# Substitutions in a nanobody against a Fido domain-containing protein

A tyrosine, set in a helix among aliphatic and charged neighbours, marked the site examined on a Fido domain-containing protein from Peptoniphilus. Variants of a nanobody (VHH) were ranked against this target, each compared with the incumbent, the best design up to that step. All structures were computed, and every effect on binding is a prediction rather than a measurement.

Target sequence: MRYISAKEVIKIQEKLIKRYGGSYGIREMNLLNSSIESVFQTFDGEELYPNILDKIIQISYSLIKNHCFIDGNKRIGIMILLYLLEINEVKHNLTNEDLIEIGLKVASGEMDKTNFKKIIEDNIR

Starting nanobody: QLQLVESGGGLVQAGGSMRLSCAASRNIEFGPMGWHRQAPGKQRELVAKIVLDDIFYADSVKGRFTISRDNTKNTVYLQMNSLKVEDTAVYYCAAMEGLSGPLYWGQGTQVTVSS

Predicted complex (target, then binder):
């Protein structure tokens, strides 16, 4: 799996703020680290997120929900989803309209992790 | 519609250098962009791409080619050094405006490396 570090996520957030506005900054560094690193956790010797798509989905969901940044948490979570899909050569059919709706619904709590996972999986080629 | 215009191709001696440019009609800062090539009788192959700050090269060009971009000009570059006859191909620029949506292609530019 090609991976992303917390430092790289911060750089992407900075680019998004520069382009689209808002406030720079990290609200909760420990939550940012855990949002990224938790996908490699094991339980009883088994990975909790055993395949690449499960890891990507979990990272994206956590970044939206954990509010790690002052601004752009929804946008950064969706951007990281798309970035990790691209660099790991996972093809998909998600449109910009789909992604805007998904990001809003996850952030508001209208869409839970199970439904988020299903929508992403249903759009993988 | 995103439009991509390649330039910089031509004839070069083996061991020489050449720089390709691809100008985009719109901002492409957040989309993947890069170069593919197609040699006569072969399938089109990825040469290099940029995805935000991450850069990928085909094994055949690593250490010889450098991809870069200038976001203020919406332009991506391919610096090709130590050129070989095997690098002879039509080089195509490809890009997306963001990380989702359609992939756009330029018309291609011929690179010919002579011995």
């Amino acid at each position: 799996m090609r991976y992303i570090s917390a430092k790289e996520v911060i750089k992407i957030q900075e680019k998004l703020i520069k382009r689209y506005g808002g406030s720079y900054g990290i609200r909760e560094m420990n939550l940012l680290n855990s949002s990224i690193e938790s996908v490699f956790q094991t339980f009883d010797g088994e990975e909790l997120y055993p395949n690449i798509l499960d890891k990507i989905i979990q990272i994206s969901y956590s970044l939206i929900k954990n509010h790690c940044f002052i601004d752009g948490n929804k946008r950064i979570g969706i951007m990281i989803l798309l970035y990790l899909l691209e660099i790991n050569e996972v093809k998909h059919n998600l449109t910009n309209e789909d992604l805007i709706e998904i990001g809003l619904k996850v952030a508001s709590g209208e869409m839970d992790k199970t439904n988020f996972k299903k929508i992403i999986e249903d759009n993988i080629r | 519609q995103l439009q991509l215009v390649e330039s910089g191709g031509g004839l070069v001696q083996a061991g020489g250098s050449m720089r390709l440019s691809c100008a985009a009609s719109r901002n492409i800062e957040f989309g993947p962009m890069g170069w593919h090539r197609q040699a006569p009788g072969k399938q089109r192959e990825l040469v290099a791409k940029i995805v935000l700050d991450d850069i990928f090269y085909a094994d055949s060009v690593k250490g010889r080619f450098t991809i870069s971009r200038d976001n203020t000009k919406n332009t991506v570059y391919l610096q090709m050094n130590s050129l070989k006859v095997e690098d002879t191909a039509v080089y195509y620029c490809a890009a997306m405006e963001g990380l989702s949506g359609p992939l756009y292609w330029g018309q291609g530019t011929q690179v010919t490396v002579s011995s």

Residues are numbered sequentially along each chain, not by an antibody scheme. All substitutions were in the nanobody.

Step 1. K49H replaced a CDR2 lysine whose contacts were unknown, since the starting design had no reliable placement on the target. The variant was predicted to bind worse and was set aside. Its placement was also uncertain, so no contact could explain the difference.

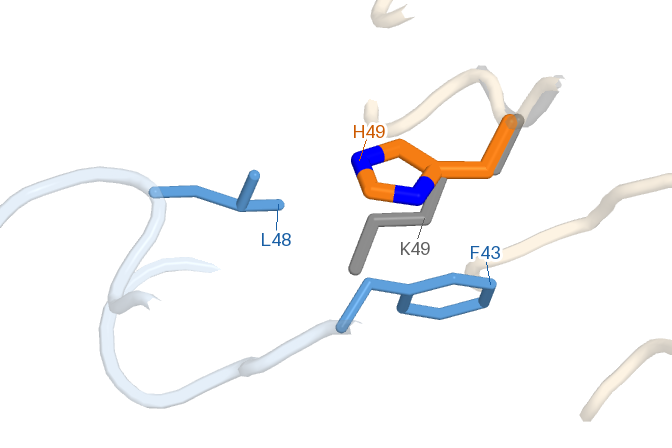
K49H near target F43 and L48, with the earlier binder laid onto the variant's pose, the old side chain in gray, the new one in orange and target residues in blue. Throughout, dashed lines are the polar contacts of just the one model drawn; the discussion ignores those that don't recur across predictions.

Step 2. G98E put a glutamate in CDR3 in place of a glycine with no assignable contacts. It was predicted to boost binding, and the variant became the incumbent. The nanobody now had a defined position, with E98 grazing target R19 and Y20. A negative charge near the arginine, or a less flexible loop, may have contributed.

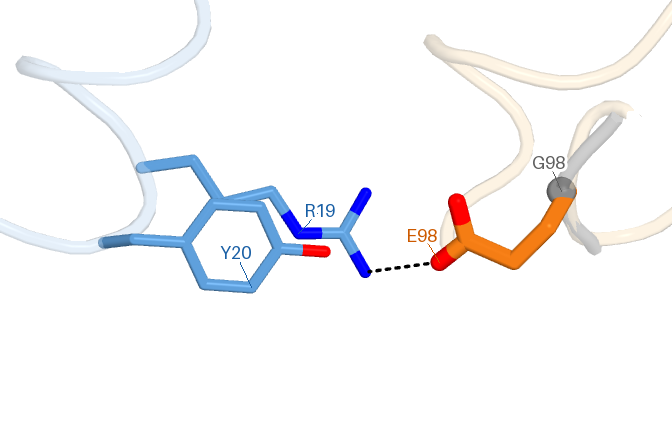
G98E with target R19 and Y20.

Step 3. M96R exchanged a CDR3 methionine that made no consistent contact with the target. Predicted binding was essentially unchanged, and methionine stayed. The arginine formed a salt bridge with target E86, but the cost of stripping water from the charges may have cancelled its benefit.

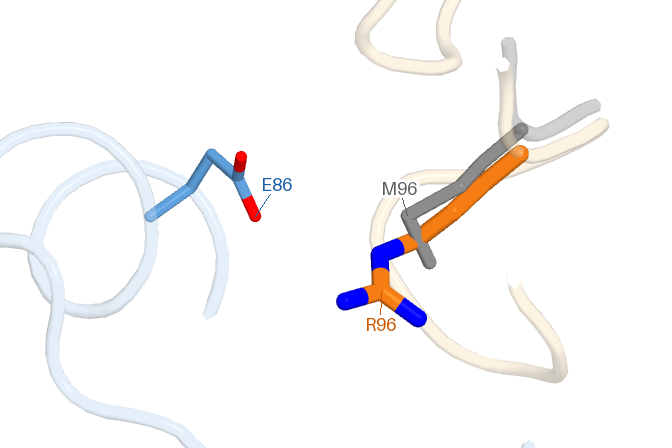
M96R with target E86.

Step 4. F30G removed a CDR1 ring that lay against target K15, L16, R19 and M79. The result was a large predicted loss, and the variant could not be placed reliably. The ring probably covered a nonpolar patch formed by the leucine, the methionine and the carbon stems of the basic residues. Glycine would leave that patch bare and could also loosen the loop.

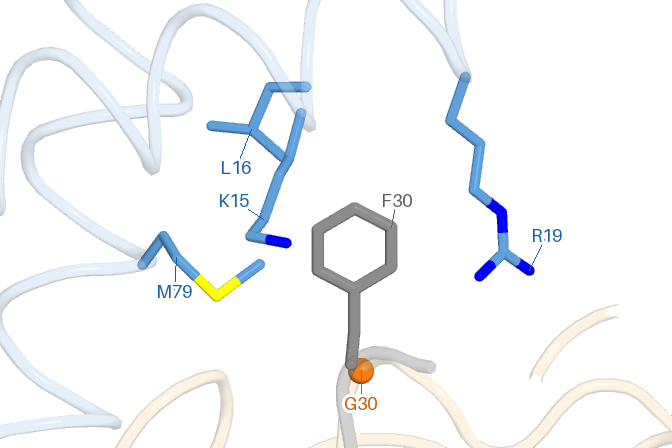
F30G with target K15, L16, R19 and M79, the variant laid onto the earlier design's pose.

Step 5. L99F enlarged a CDR3 leucine nestled among target M79, L82, Y83 and E86. The substitution was expected to hurt and was not kept. Phenylalanine still met M79, L82 and Y83 but no longer E86, suggesting that a flat, rigid ring fitted this helical surface less well than leucine.

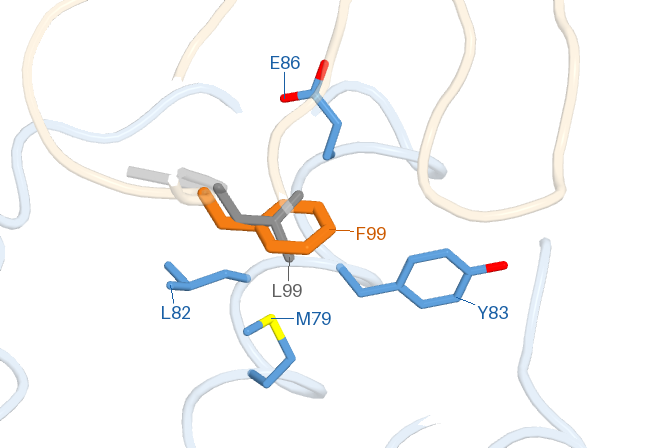
L99F with target M79, L82, Y83 and E86.

Step 6. E98S shortened the CDR3 glutamate at the fringe of target R19 and Y20. This was predicted to diminish binding, so glutamate remained. Serine only brushed target N96, and probably offered too little to replace the longer, charged side chain.

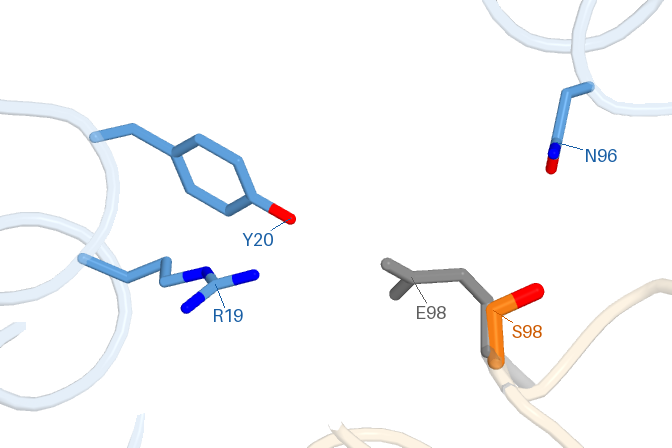
E98S with target R19, Y20 and N96.

Step 7. S100L replaced a CDR3 serine that rested against target L82 and hydrogen-bonded to target N96. A predicted loss followed, and the binding position became uncertain. Leucine has no hydroxyl to make that bond, and its bulk may have been hard to accommodate.

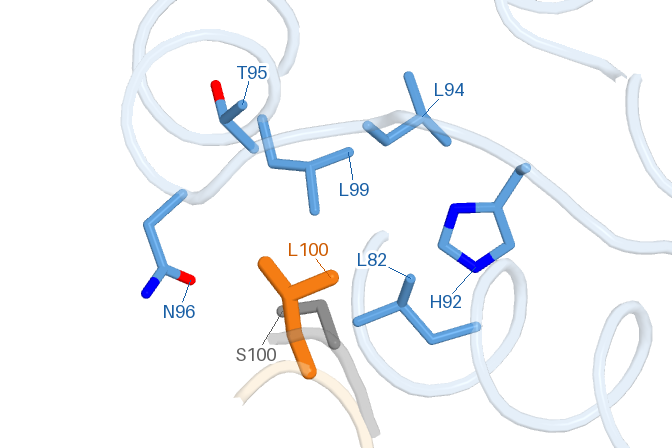
S100L with target residues L82, H92, L94, T95, N96 and L99.

Step 8. E98W placed a large aromatic residue where the CDR3 glutamate lightly met target R19 and Y20. The variant was predicted to bind about as well as the incumbent, which was retained. Tryptophan spread over target L16, Y20, M79 and N96. The added burial may simply have balanced the loss of a favourable charge.

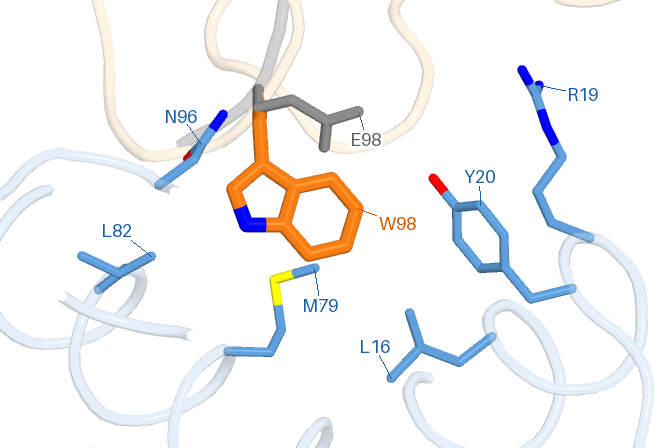
E98W with target L16, R19, Y20, M79, L82 and N96.

Step 9. I28T substituted threonine for a CDR1 isoleucine that had no persistent partner on the target. It brought a predicted gain and was carried forward with G98E. Threonine had no such partner either, so the contacts did not explain the result. An indirect effect on the shape of CDR1 was possible.

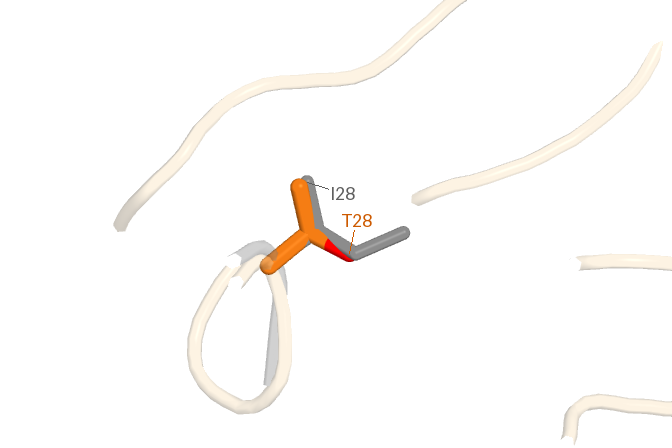
I28T, with no target residue close enough to be drawn.

Step 10. N27D gave a negative charge to a CDR1 position that leaned on target R19. Little change in binding was predicted, and asparagine was kept. Aspartate preserved the contact and added a salt bridge to R19. Elsewhere, nanobody D54 paired with target R2 and was no longer close to the like charge of target E8. These pairings may have been too exposed to water to add much.

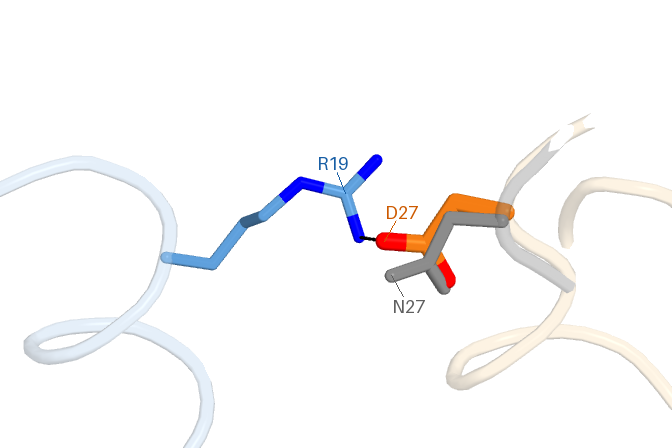
N27D with target R19.

Step 11. V51I added a methylene group to a CDR2 valine seated against target Y83, E86 and I87. The variant was predicted to bind worse and was dropped. Isoleucine reached Y83 and E86 but not I87, and nanobody P32 lost its contact with target E86. The extra bulk probably disturbed a close fit.

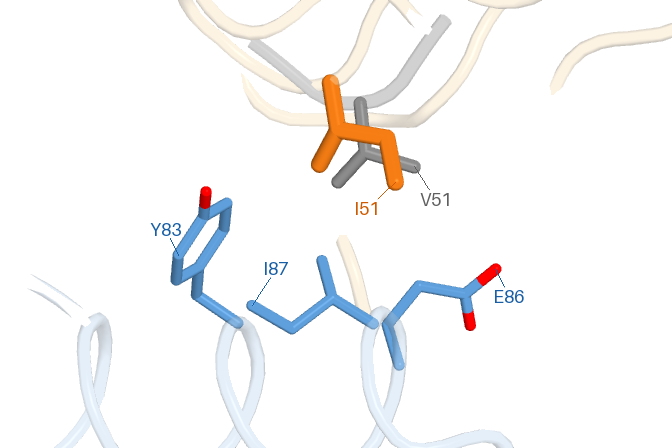
V51I with target Y83, E86 and I87.

Step 12. L52Q introduced an amide in place of the CDR2 leucine that contacted target I12 and Y83. It was predicted to diminish binding sharply, and no dependable arrangement of the complex emerged. A polar group was probably costly to bury against these largely hydrophobic side chains.

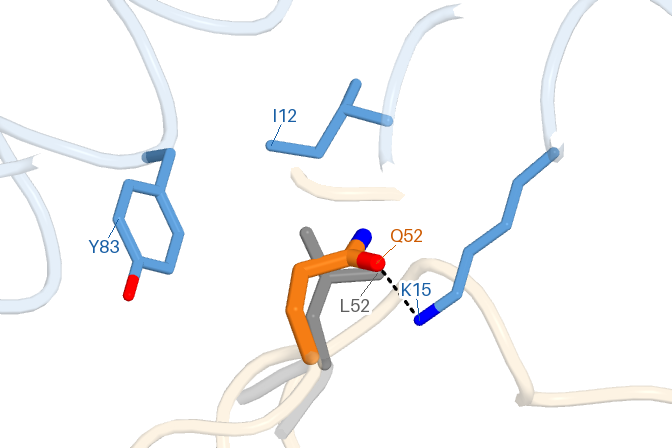
L52Q with target I12, K15 and Y83.

Step 13. G101S added a small side chain to a CDR3 position with no regular target contact. The predicted effect was neutral, and the incumbent stood. Serine found no lasting partner, while nanobody L99 lost contact with target M79 and nanobody S100 with target L82. Those particular contacts therefore seemed to contribute little.

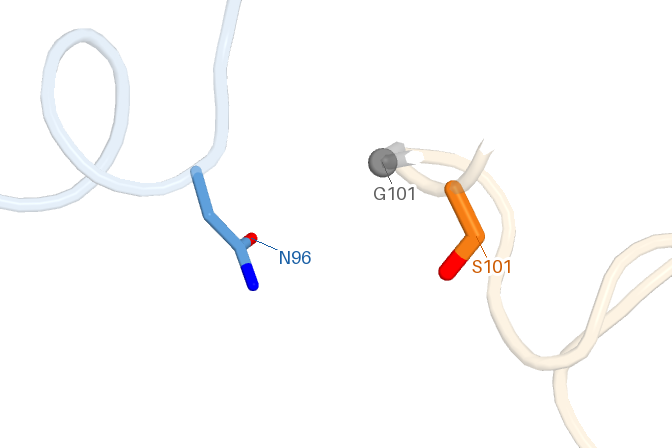
G101S with target N96.

Step 14. E29T replaced the CDR1 glutamate that formed a salt bridge with target K15. The variant was predicted to bind far worse, and its position on the target was unresolved. Threonine is short and uncharged, so loss of the ion pair was the likely cause.

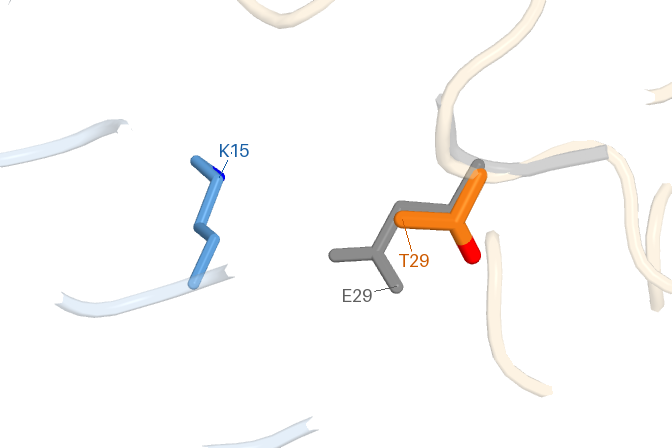
E29T with target K15.

Step 15. E98Y exchanged the CDR3 glutamate, which in the current incumbent hydrogen-bonded to target Y20. This was expected to hurt and was not adopted. Tyrosine lay against target M79 and L82 instead. It may have given up the glutamate's polar interactions without gaining the compensating fit that tryptophan had found at target L16 and Y20. Nanobody D54 also settled against target Y83, apparently without making up the difference.

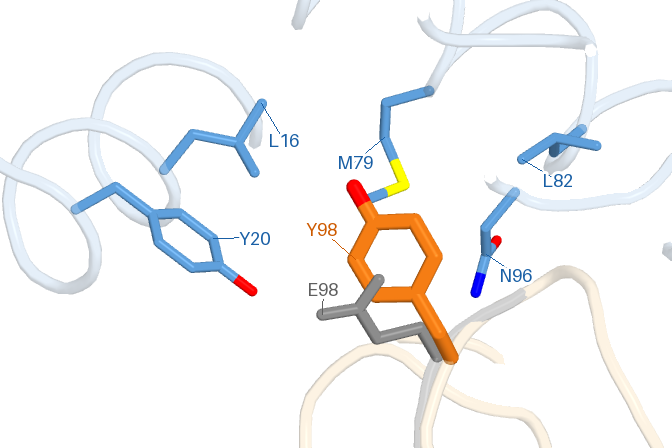
E98Y with target L16, Y20, M79, L82 and N96.

Step 16. K49N shortened and neutralized the CDR2 lysine, which in the incumbent formed a salt bridge with target E86. The predicted loss was large, and the model no longer settled on a binding position. Together with the histidine result in step 1, this suggested a need for both the reach and the positive charge of lysine.

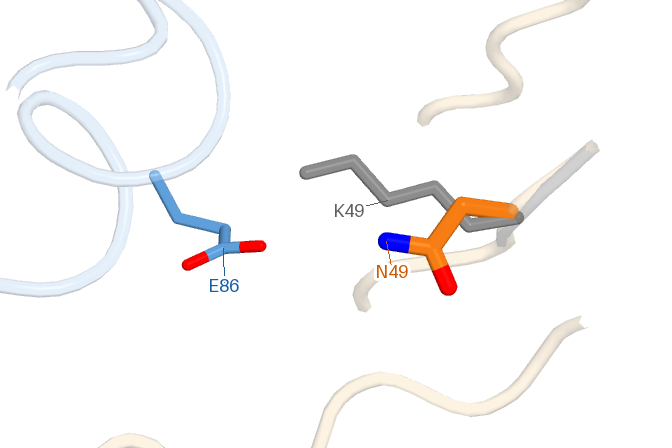
K49N with target E86, the variant laid onto the earlier design's pose.

Step 17. V51N put a polar residue of similar size where the CDR2 valine met target Y83, E86 and I87. It was expected to hurt severely, and no trustworthy contacts could be assigned. Since isoleucine had also fared worse, the position appeared to favour a side chain both small and nonpolar.

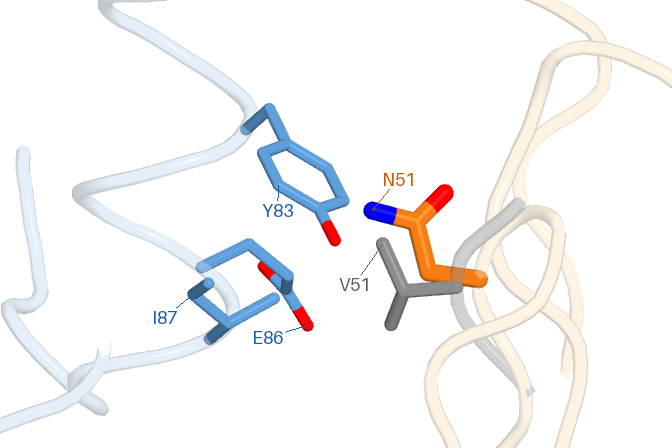
V51N with target Y83, E86 and I87, the variant laid onto the earlier design's pose.

Step 18. D54F replaced a CDR2 aspartate that hydrogen-bonded to target Y83 and sat near the like charge of target E8. The variant was predicted to bind far better and became the incumbent. Phenylalanine lay across target E8, K11, I12 and Y83. Nanobody E29 gained closer contact with target K15, K49 hydrogen-bonded to the backbone of target E86, and target M79 now met nanobody L52 instead of F30 and L99. Relief of charge repulsion and burial of the ring probably both helped, though this step could not separate them.

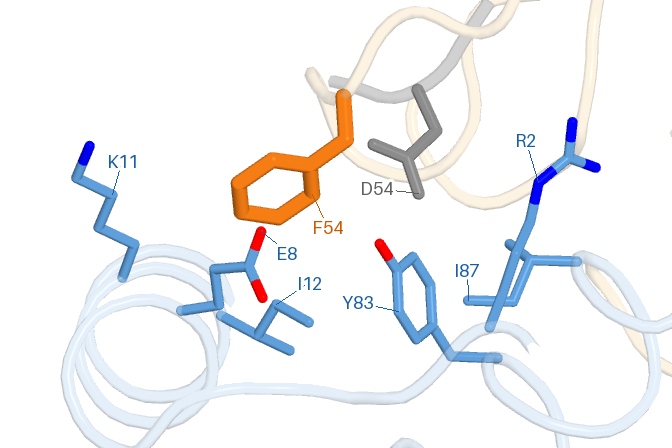
D54F with target R2, E8, K11, I12, Y83 and I87.

The best design of the series carried I28T, D54F and G98E. It was predicted to bind far better than the start, and its interface was modelled with confidence.

Final nanobody: QLQLVESGGGLVQAGGSMRLSCAASRNTEFGPMGWHRQAPGKQRELVAKIVLDFIFYADSVKGRFTISRDNTKNTVYLQMNSLKVEDTAVYYCAAMEELSGPLYWGQGTQVTVSS

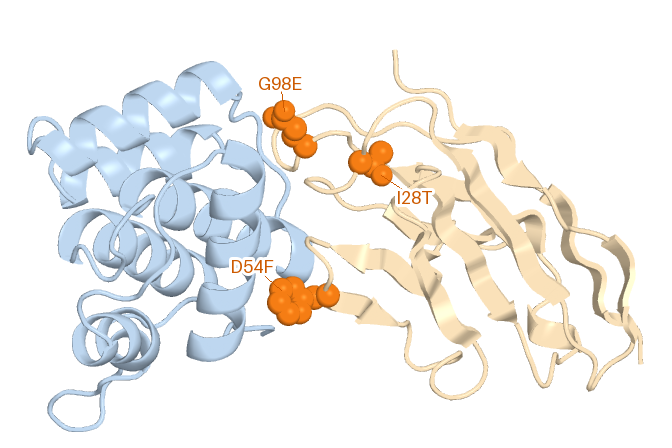
The whole final complex, with the target in pale blue, the nanobody in pale orange and the side chains from I28T, D54F and G98E as orange spheres.

Overall, the predictions favoured a hydrophobic core around target Y83, flanked by matched charges. In the nanobody, that meant a compact valine at 51, leucines at 52 and 99, and an aromatic ring at 54, with another ring at 30 covering target K15, L16 and R19. They also favoured an acid at 29 for target K15, a long basic side chain at 49 for target E86, and a small hydrogen-bonding residue at 100 for target N96.

At nanobody position 98, only tryptophan matched glutamate, whose partner varied between models and was target N96 in the final one. Threonine was preferred at 28 without a clear structural reason. Nanobody P32, D53 and F56 also contacted the target, and framework R69 lay near the like charge of target K15, but these positions were not varied.

Extra salt bridges from nanobody positions 27 and 96 brought no predicted benefit. The predictions argued against polar residues at 51 and 52, added bulk at 51, 99 and 100, and an aspartate at 54 beside target E8. They weighed heavily against removing the ring at 30 or the charges at 29 and 49.